The target is the archaeal DNA-binding protein BAJALOKI3v1_770013.

Target sequence: MSDEEQLEELRQKKLEQLKQQAMQNQMAEEQQQAFEEQKYQIMRKILSPKGRQRLENIRMVKPQFAQQIELQLIQLYRAGRIRGEMSDREFKKLLQKITDSNKKKDFRIKKL

Starting minibinder sequence: SLSPAEIVAELRRRNPPYARRVARQEAREAGDVSPEEINRRTEALLDGIVVITRAILEAMEAQQ

Here is the predicted structure of the unmutated complex.
């Protein structure tokens, strides 16, 4: 095999490697976009527009708390336990109940 | 179908690996990766899952 033939094979291998790398990066980006779109579609089925705005307001201040609420809503929707839109009134009550539960735990720690 | 209590128990049973991964990441960012701190954060995350799940299920019942 000549030196020129060896160089051409190495070039073709490198080109194929670069093509596969680009395809993998594109697939990963497409998967992330599909995942975010799926979450968006599910959240529109679970919460009213007003409820979704409340969740976004929470995310600006307490992003981990908002993420935890979102995760549980999606998990329960996929499990078939959420079959209709939660009204904004019920979502507001849910948020208040969660907040009140957190206060009780903090108060308990202070009493010895 | 599962009762609300059974659903809460199932979610608490399934989420420890997720909760522990998040707890480790948060402990690393806070600068305290002792096993005791990671366990404390893991338990707090699991307790939060239970509270949120119960609240969601109660909200859905109230709409029926």
């Amino acid at each position: 095999m000549s030196d020129e033939e060896q160089l051409e094979e190495l070039r073709q291998k490198k080109l194929e490697q670069l093509k596969q790398q680009a395809m993998q990066n594109q697939m990963a980006e497409e998967q992330q976009q599909a995942f975010e779109e799926q979450k968006y579609q599910i959240m529109r089925k679970i919460l009213s527009p007003k409820g979704r705005q409340r969740l976004e307001n929470i995310r600006m201040v307490k992003p981990q708390f908002a993420q935890q609420i979102e995760l549980q809503l999606i998990q329960l929707y996929r499990a078939g336990r959420i079959r209709g839109e939660m009204s904004d009134r019920e979502f507001k009550k849910l948020l208040q109940k969660i907040t009140d539960s957190n206060k009780k735990k903090d108060f308990r720690i202070k009493k010895l | 179908s599962l009762s609300p209590a059974e659903i809460v128990a199932e979610l608490r049973r399934r989420n420890p690996p997720y909760a522990r991964r998040v707890a480790r990441q948060e402990a690393r960012e806070a600068g305290d990766v002792s096993p005791e701190e990671i366990n404390r954060r893991t338990e707090a995350l699991l307790d939060g899952i239970v509270v949120i799940t119960r609240a969601i299920l109660e909200a859905m019942e109230a709409q029926q």

All structures and effects on binding described here were computed, not measured, and may be mistaken.

We began with T53L, in the binder's second helix, where the threonine hydrogen-bonded to target Q72 and rested against target L76. The design ranked worse than the starting sequence, which remained the parent sequence. The variant could not be placed reliably on the target. Leucine is larger and has no hydroxyl, so it probably gave up the hydrogen bond while crowding the site.

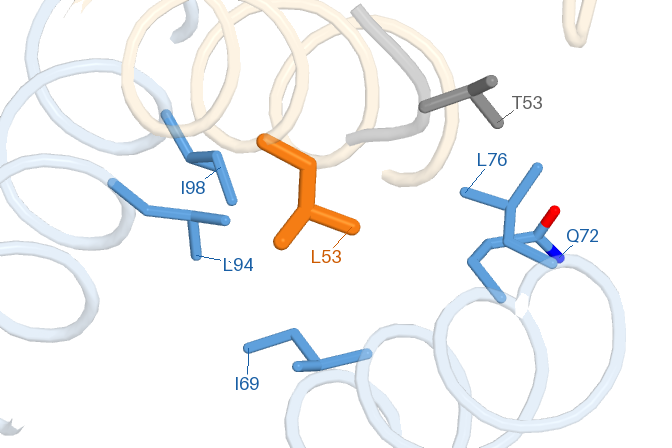
T53L laid onto the parent's pose near target Q72 and L76, with the old side chain gray, the new one orange and target residues blue. Only one of the repeated predictions is pictured each time, with dashes for its possible hydrogen bonds; the text counts only contacts that most of the models share.

Further along that helix, A59I replaced an alanine whose only partner was target M86. The predicted effect was positive, and this became the parent sequence. Isoleucine lay against target E90, K93, L94 and K97, and binder Q63 gained a hydrogen bond to E90, although a few contacts elsewhere were lost. The larger side chain likely filled space that alanine left open. Even charged residues such as lysine and glutamate offer carbon stems for this kind of packing.

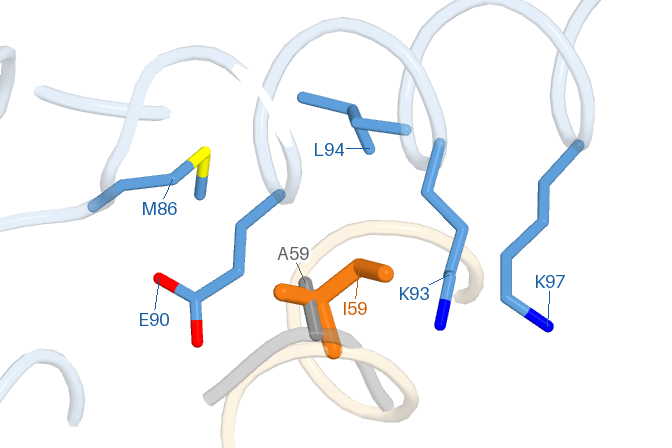
A59I among target M86, E90, K93, L94 and K97.

G48A+I49A+I56L altered three positions in the second helix. Binder G48 grazed target Q68, I49 grazed Q68 and Q72, and I56 sat among target Q72, L73, L76, I82 and L94. The combination scored far below the parent sequence and gave no trustworthy complex. Reshaping the well-surrounded I56 was a plausible cause, but this design alone could not separate the substitutions.

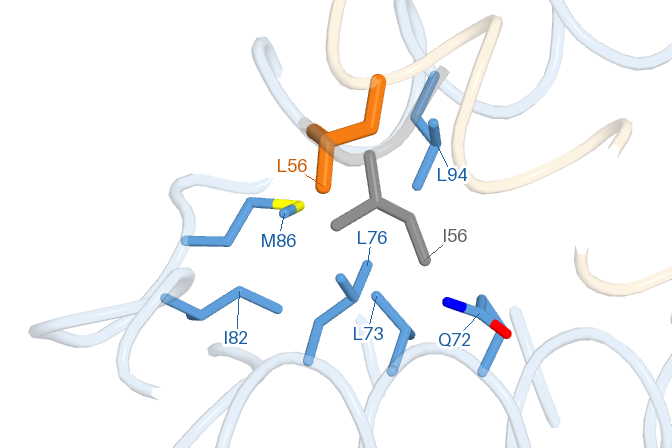
The I56L substitution with target Q72, L73, L76, I82, M86 and L94.

T53Y returned to the threonine that bonded to target Q72 and touched L76. The calculation strongly disfavored it, and the binding geometry was left uncertain. Tyrosine has a hydroxyl, but holds it at the far end of a bulky ring. Taken with the leucine result, this suggested that the site suits a small residue with its polar group near the backbone.

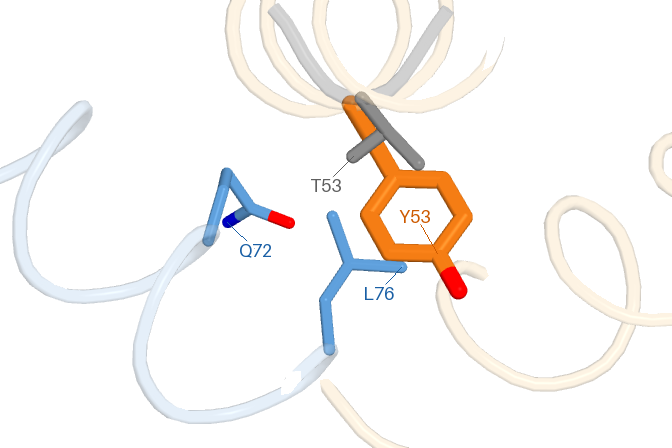
T53Y beside target Q72 and L76.

In L2Q+E58R+Q63Y, the binder's loop residue L2 had brushed target R81, while in the second helix E58 had formed a salt bridge with target K97 and Q63 a hydrogen bond with target E90. This design ranked far worse, with no dependable placement. Arginine would set a positive charge beside K97 and tyrosine might disturb the bond to E90, though neither could be singled out.

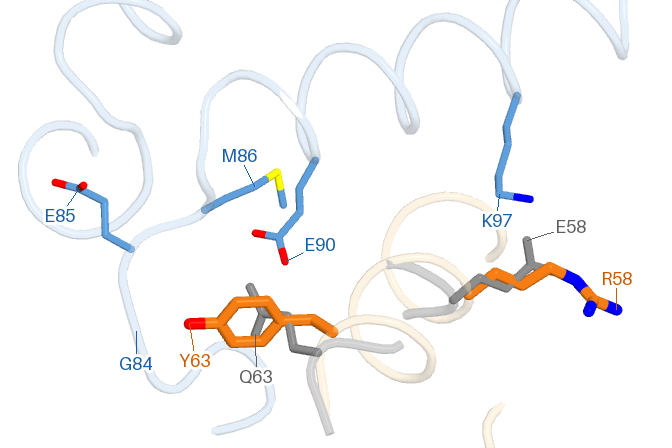
Q63Y and E58R near target E85, M86, E90 and K97.

Next came I56L alone, at the isoleucine enclosed by target Q72, L73, L76, I82 and L94. It was predicted to be very harmful, and no convincing complex emerged. Leucine has the same atoms as isoleucine but branches one carbon further out, so this largely hydrophobic pocket appeared to select for shape. The substitution could also have sufficed to explain the earlier triple that contained it.

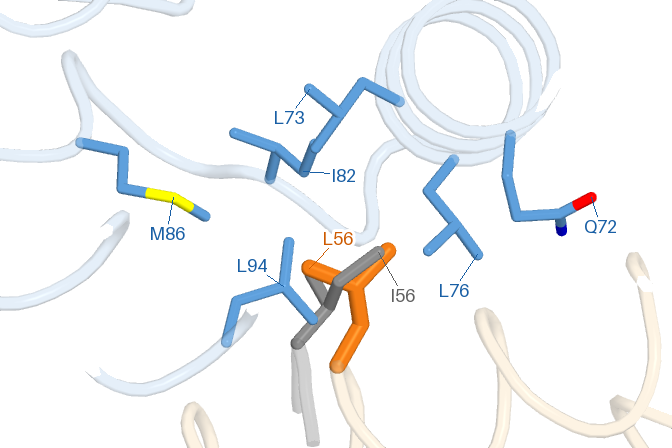
I56L surrounded by target Q72, L73, L76, I82, M86 and L94.

L11R took us to the binder's first helix and a leucine in only glancing contact with target Q72. The predicted effect was strongly negative, with the binder's position unresolved. So faint a contact did not explain the result. Perhaps the leucine helped hold the binder's helices together, in a space unsuited to a long, charged side chain.

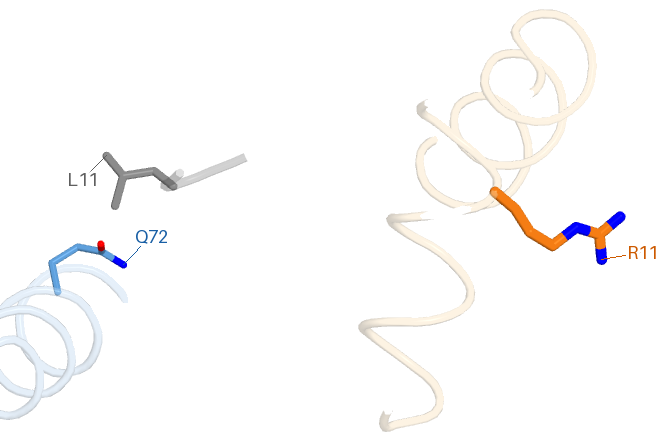
L11R laid onto the parent's pose, next to target Q72.

R14L+I52M+M60W spanned both helices. Binder R14 had no consistent target partner, I52 nestled among target Q68, I69, Q72 and I98, and M60 leaned on target I82. The design scored far below the parent sequence and could not be positioned with confidence. A longer chain at 52 or a broad ring at 60 may have fitted poorly, but their effects were confounded with each other and with R14L.

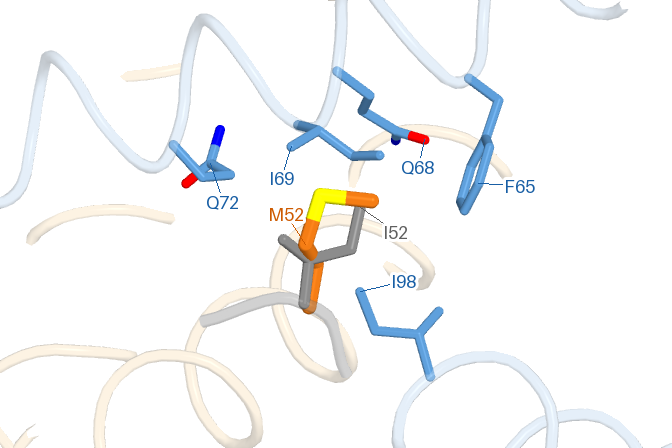
I52M with target F65, Q68, I69, Q72 and I98.

With A55Q, the change fell on a second-helix alanine lying against target K97. This ranked far worse, and there was no reliable structure to inspect. The binder's helix probably passed close to the target here, leaving room for a methyl group but little for a long polar side chain.

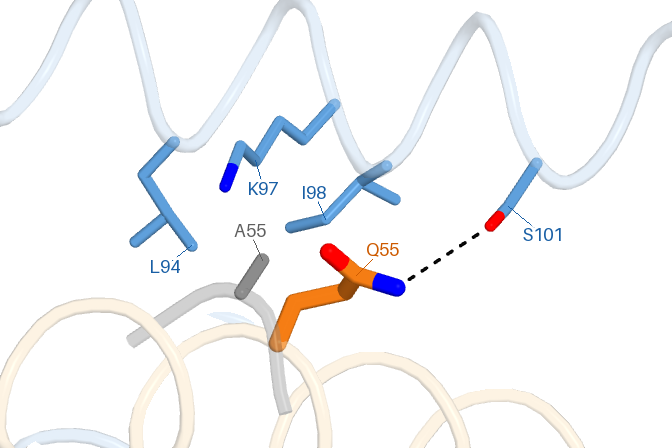
A55Q near target L94, K97, I98 and S101.

One helical turn earlier, V51D replaced a valine that rested on target I98. It was heavily disfavored by the calculation, which settled on no clear binding mode. Aspartate pays a high price for shedding water, and a nonpolar neighbor such as I98 would likely offer little in return.

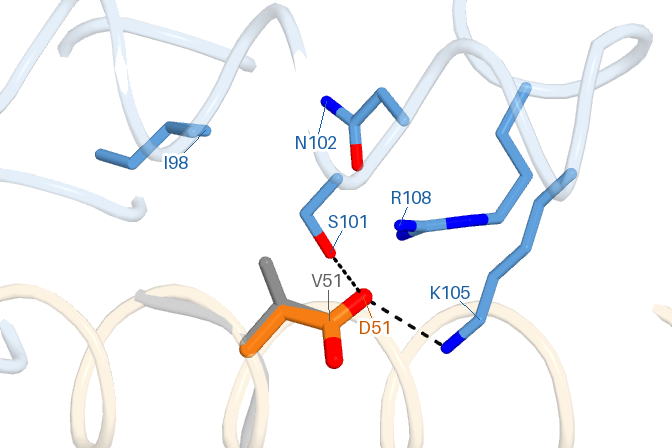
V51D with target I98, S101, N102, K105 and R108.

R41E+L45N+E58Q ran along the second helix. Binder R41 made no lasting contact with the target, L45 skimmed target Q68, and E58 paired with target K97. Together the substitutions were predicted to be very harmful, and the complex was poorly defined. Both designs that removed the charge of E58 had now fared badly, consistent with a useful salt bridge, although each carried other substitutions.

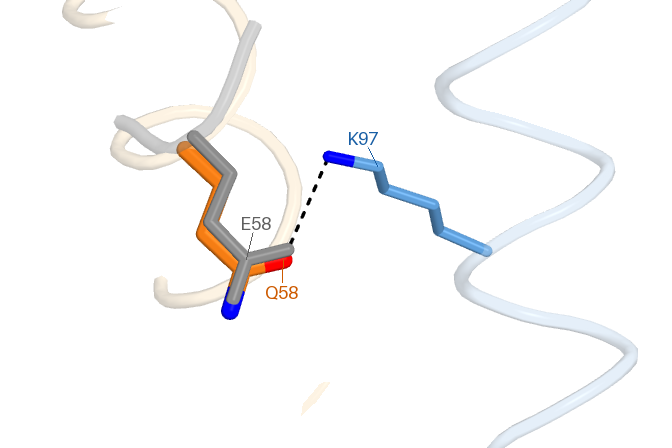
E58Q beside target K97.

M60D exchanged the methionine that lay on target I82, late in the second helix. It scored far below the parent sequence, without a credible bound arrangement. A short, charged aspartate was presumably a poor stand-in for a flexible, nonpolar chain covering this hydrophobic part of the target's loop.

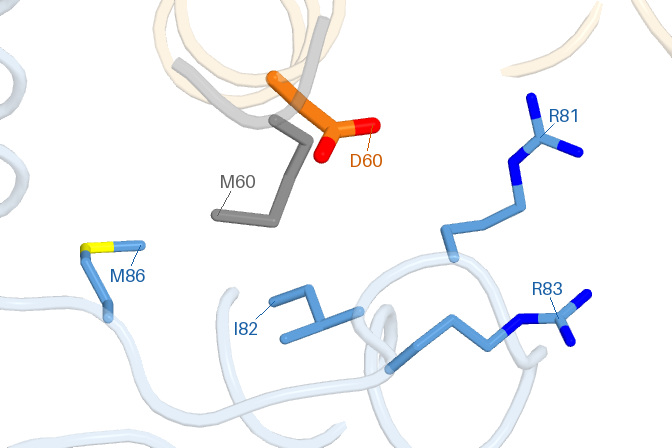
M60D near target R81, I82, R83 and M86.

I52V trimmed one carbon from the isoleucine that contacted target Q68, I69, Q72 and I98. It was predicted to be harmless, ranking about level with the parent sequence, and was not carried forward. Valine kept the same partners, and binder I7 picked up a contact with target R81. The branched, hydrophobic base that the two residues share apparently did most of the work.

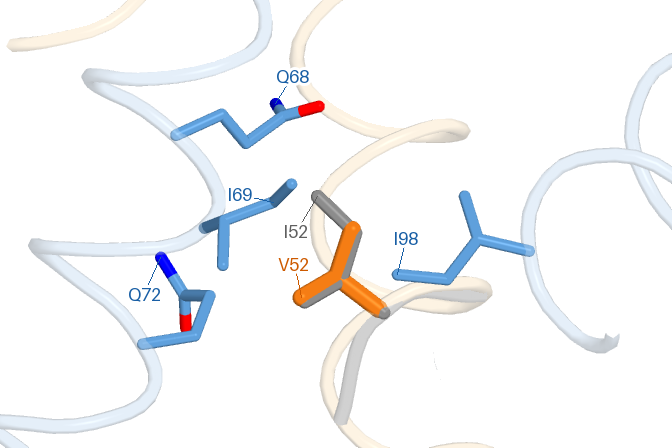
I52V among target Q68, I69, Q72 and I98.

Near the binder's amino terminus, L2M replaced the loop leucine that lightly touched target R81. The calculation favored it, and it joined A59I in the parent sequence. M2 made a backbone hydrogen bond to R81, binder I7 packed against that same arginine, and binder L45 gained a backbone hydrogen bond to target Q68. Since these bonds used the backbone, methionine may have acted indirectly, by changing how the binder settled.

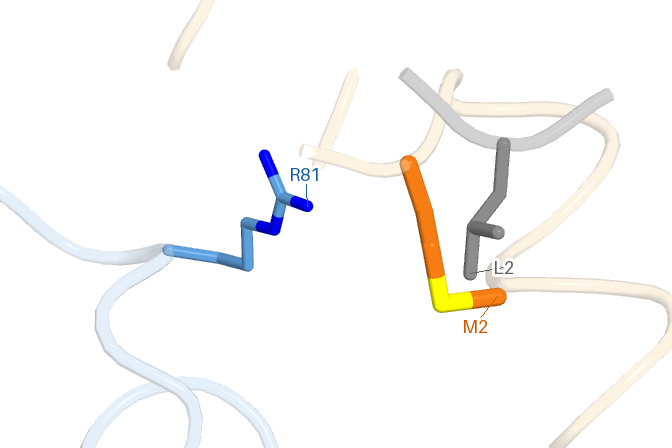
L2M next to target R81.

L11V+I49L+V51P changed one residue in the first helix and two in the second. Binder L11 had skimmed target Q72, Q75 and L76, I49 had rested on target Q72, and V51 on target I98 and S101. The design ranked far better, and all three substitutions entered the parent sequence.

L49 now lay against both Q68 and Q72 of the target, whereas V11 and P51 made only light contact. Elsewhere, binder M2 packed against target R81, R14 met target Q75, and N15 hydrogen-bonded to target Q72. The binder's I7 contact and L45 backbone bond were lost, as was a salt bridge from its D47 to target K105. The smaller valine and the proline, which can bend a helix, may have let the first helix move closer, but no single substitution could be credited.

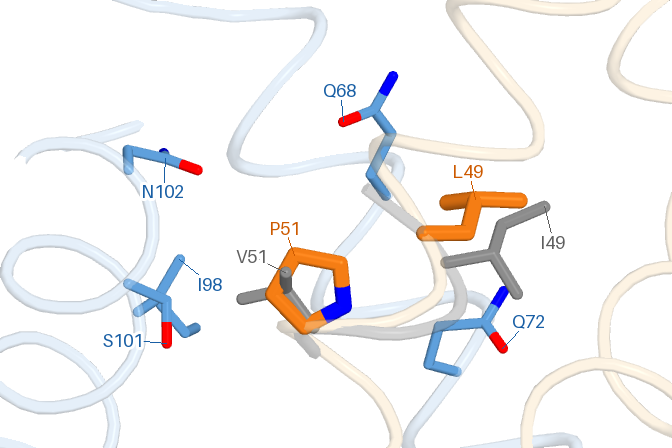
V51P and I49L with target Q68, Q72, I98, S101 and N102.

E26P put a proline in the first helix, where the glutamate had hydrogen-bonded to target Q64. Its predicted effect was strongly negative, and no reliable complex was obtained. Proline could not make that side-chain bond and also lacks the backbone hydrogen that a regular helix uses. Either loss might have mattered, and the acceptance of proline at 51 probably depended on its local setting.

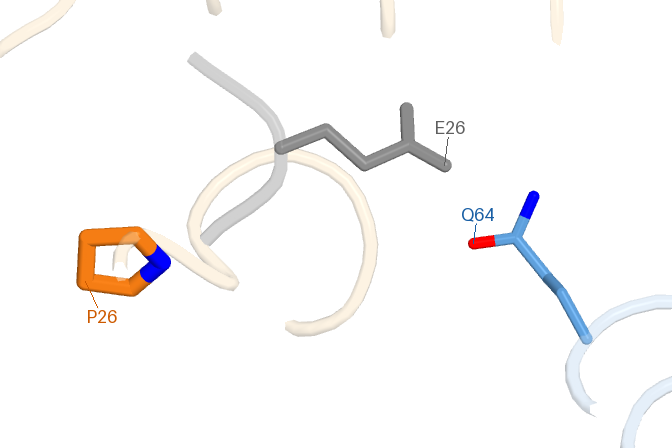
E26P laid onto the parent's pose, beside target Q64.

P51H replaced the proline that sat in light contact with target I98, S101 and N102. The design scored below the parent sequence. Histidine packed against I98 and S101 and hydrogen-bonded to the I98 backbone, but binder M2 lost its packing on target R81, and binder N15 and E26 lost their bonds to target Q72 and Q64. The local gain seemed to come with a shift that loosened distant parts of the interface.

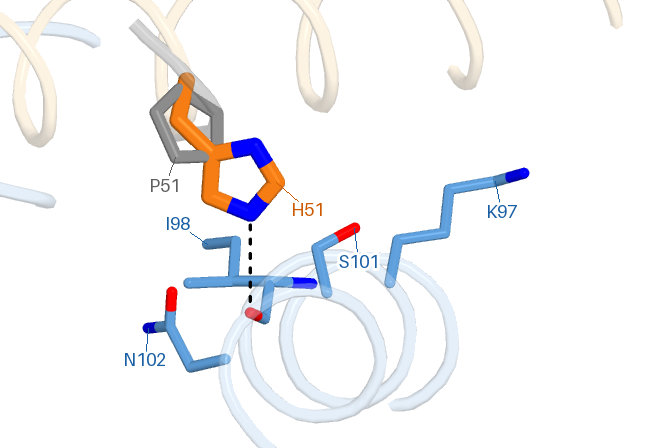
P51H near target K97, I98, S101 and N102.

I59A restored the original alanine where isoleucine spanned target M86, E90, K93, L94 and K97. The reversal ranked far worse and left the binding mode in doubt. It agreed with the earlier change in the opposite direction, supporting the view that this patch needed more hydrophobic bulk than a methyl group supplied.

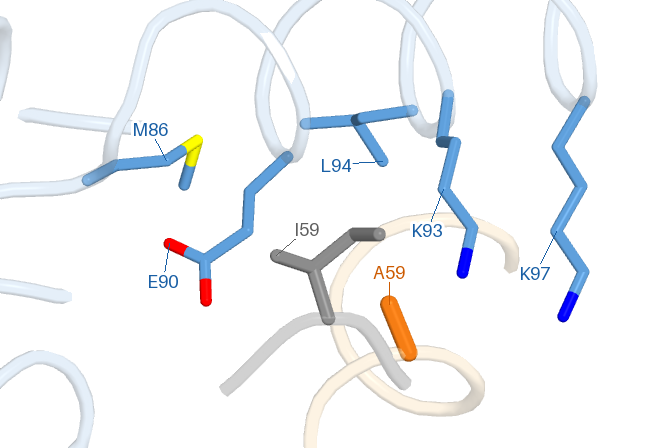
I59A among target M86, E90, K93, L94 and K97.

The best design of the series carried L2M+L11V+I49L+V51P+A59I. It ranked far better than the starting sequence, and its interface was predicted with confidence.

Final sequence: SMSPAEIVAEVRRRNPPYARRVARQEAREAGDVSPEEINRRTEALLDGLVPITRAILEIMEAQQ

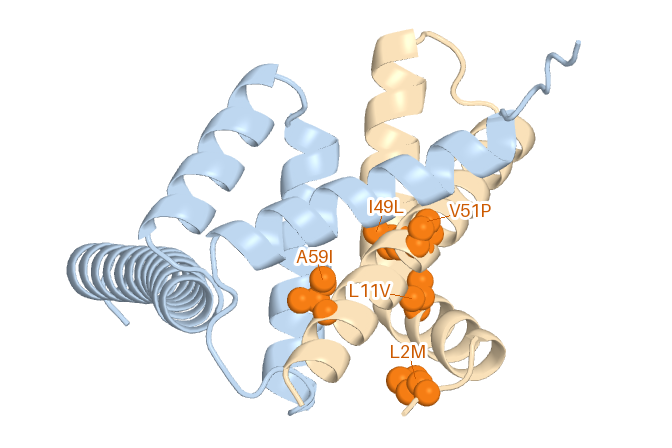
The whole final complex, with the target pale blue, the binder pale orange and side chains that differ from the start as orange spheres.

For this target, the predictions favored a binder whose second helix presented a closely fitted hydrophobic face. That meant isoleucine or valine at 52 against target I69 and I98, isoleucine at 56 among target L73, L76 and L94, isoleucine at 59 between target M86 and K97, and methionine at 60 over target I82 and M86. Small residues were preferred alongside them, with threonine at 53 bonding to target Q72 and alanine at 55 lying against target K97.

Polar contacts bordered this face in the favored model. Binder E58 paired with target K97 and Q63 with target E90, though neither was tested alone, while the first helix offered R14, N15, Y18 and E26 to a row of target glutamines. Methionine was preferred to leucine at binder position 2, and V11, L49 and P51 were favored as a set.

The predictions argued against placing charge at binder positions 11, 51 or 60, adding bulk at 53 or 55, exchanging P51 for histidine, shrinking 59, or putting proline at 26. At 56, even the change from isoleucine to leucine was predicted to cost a great deal.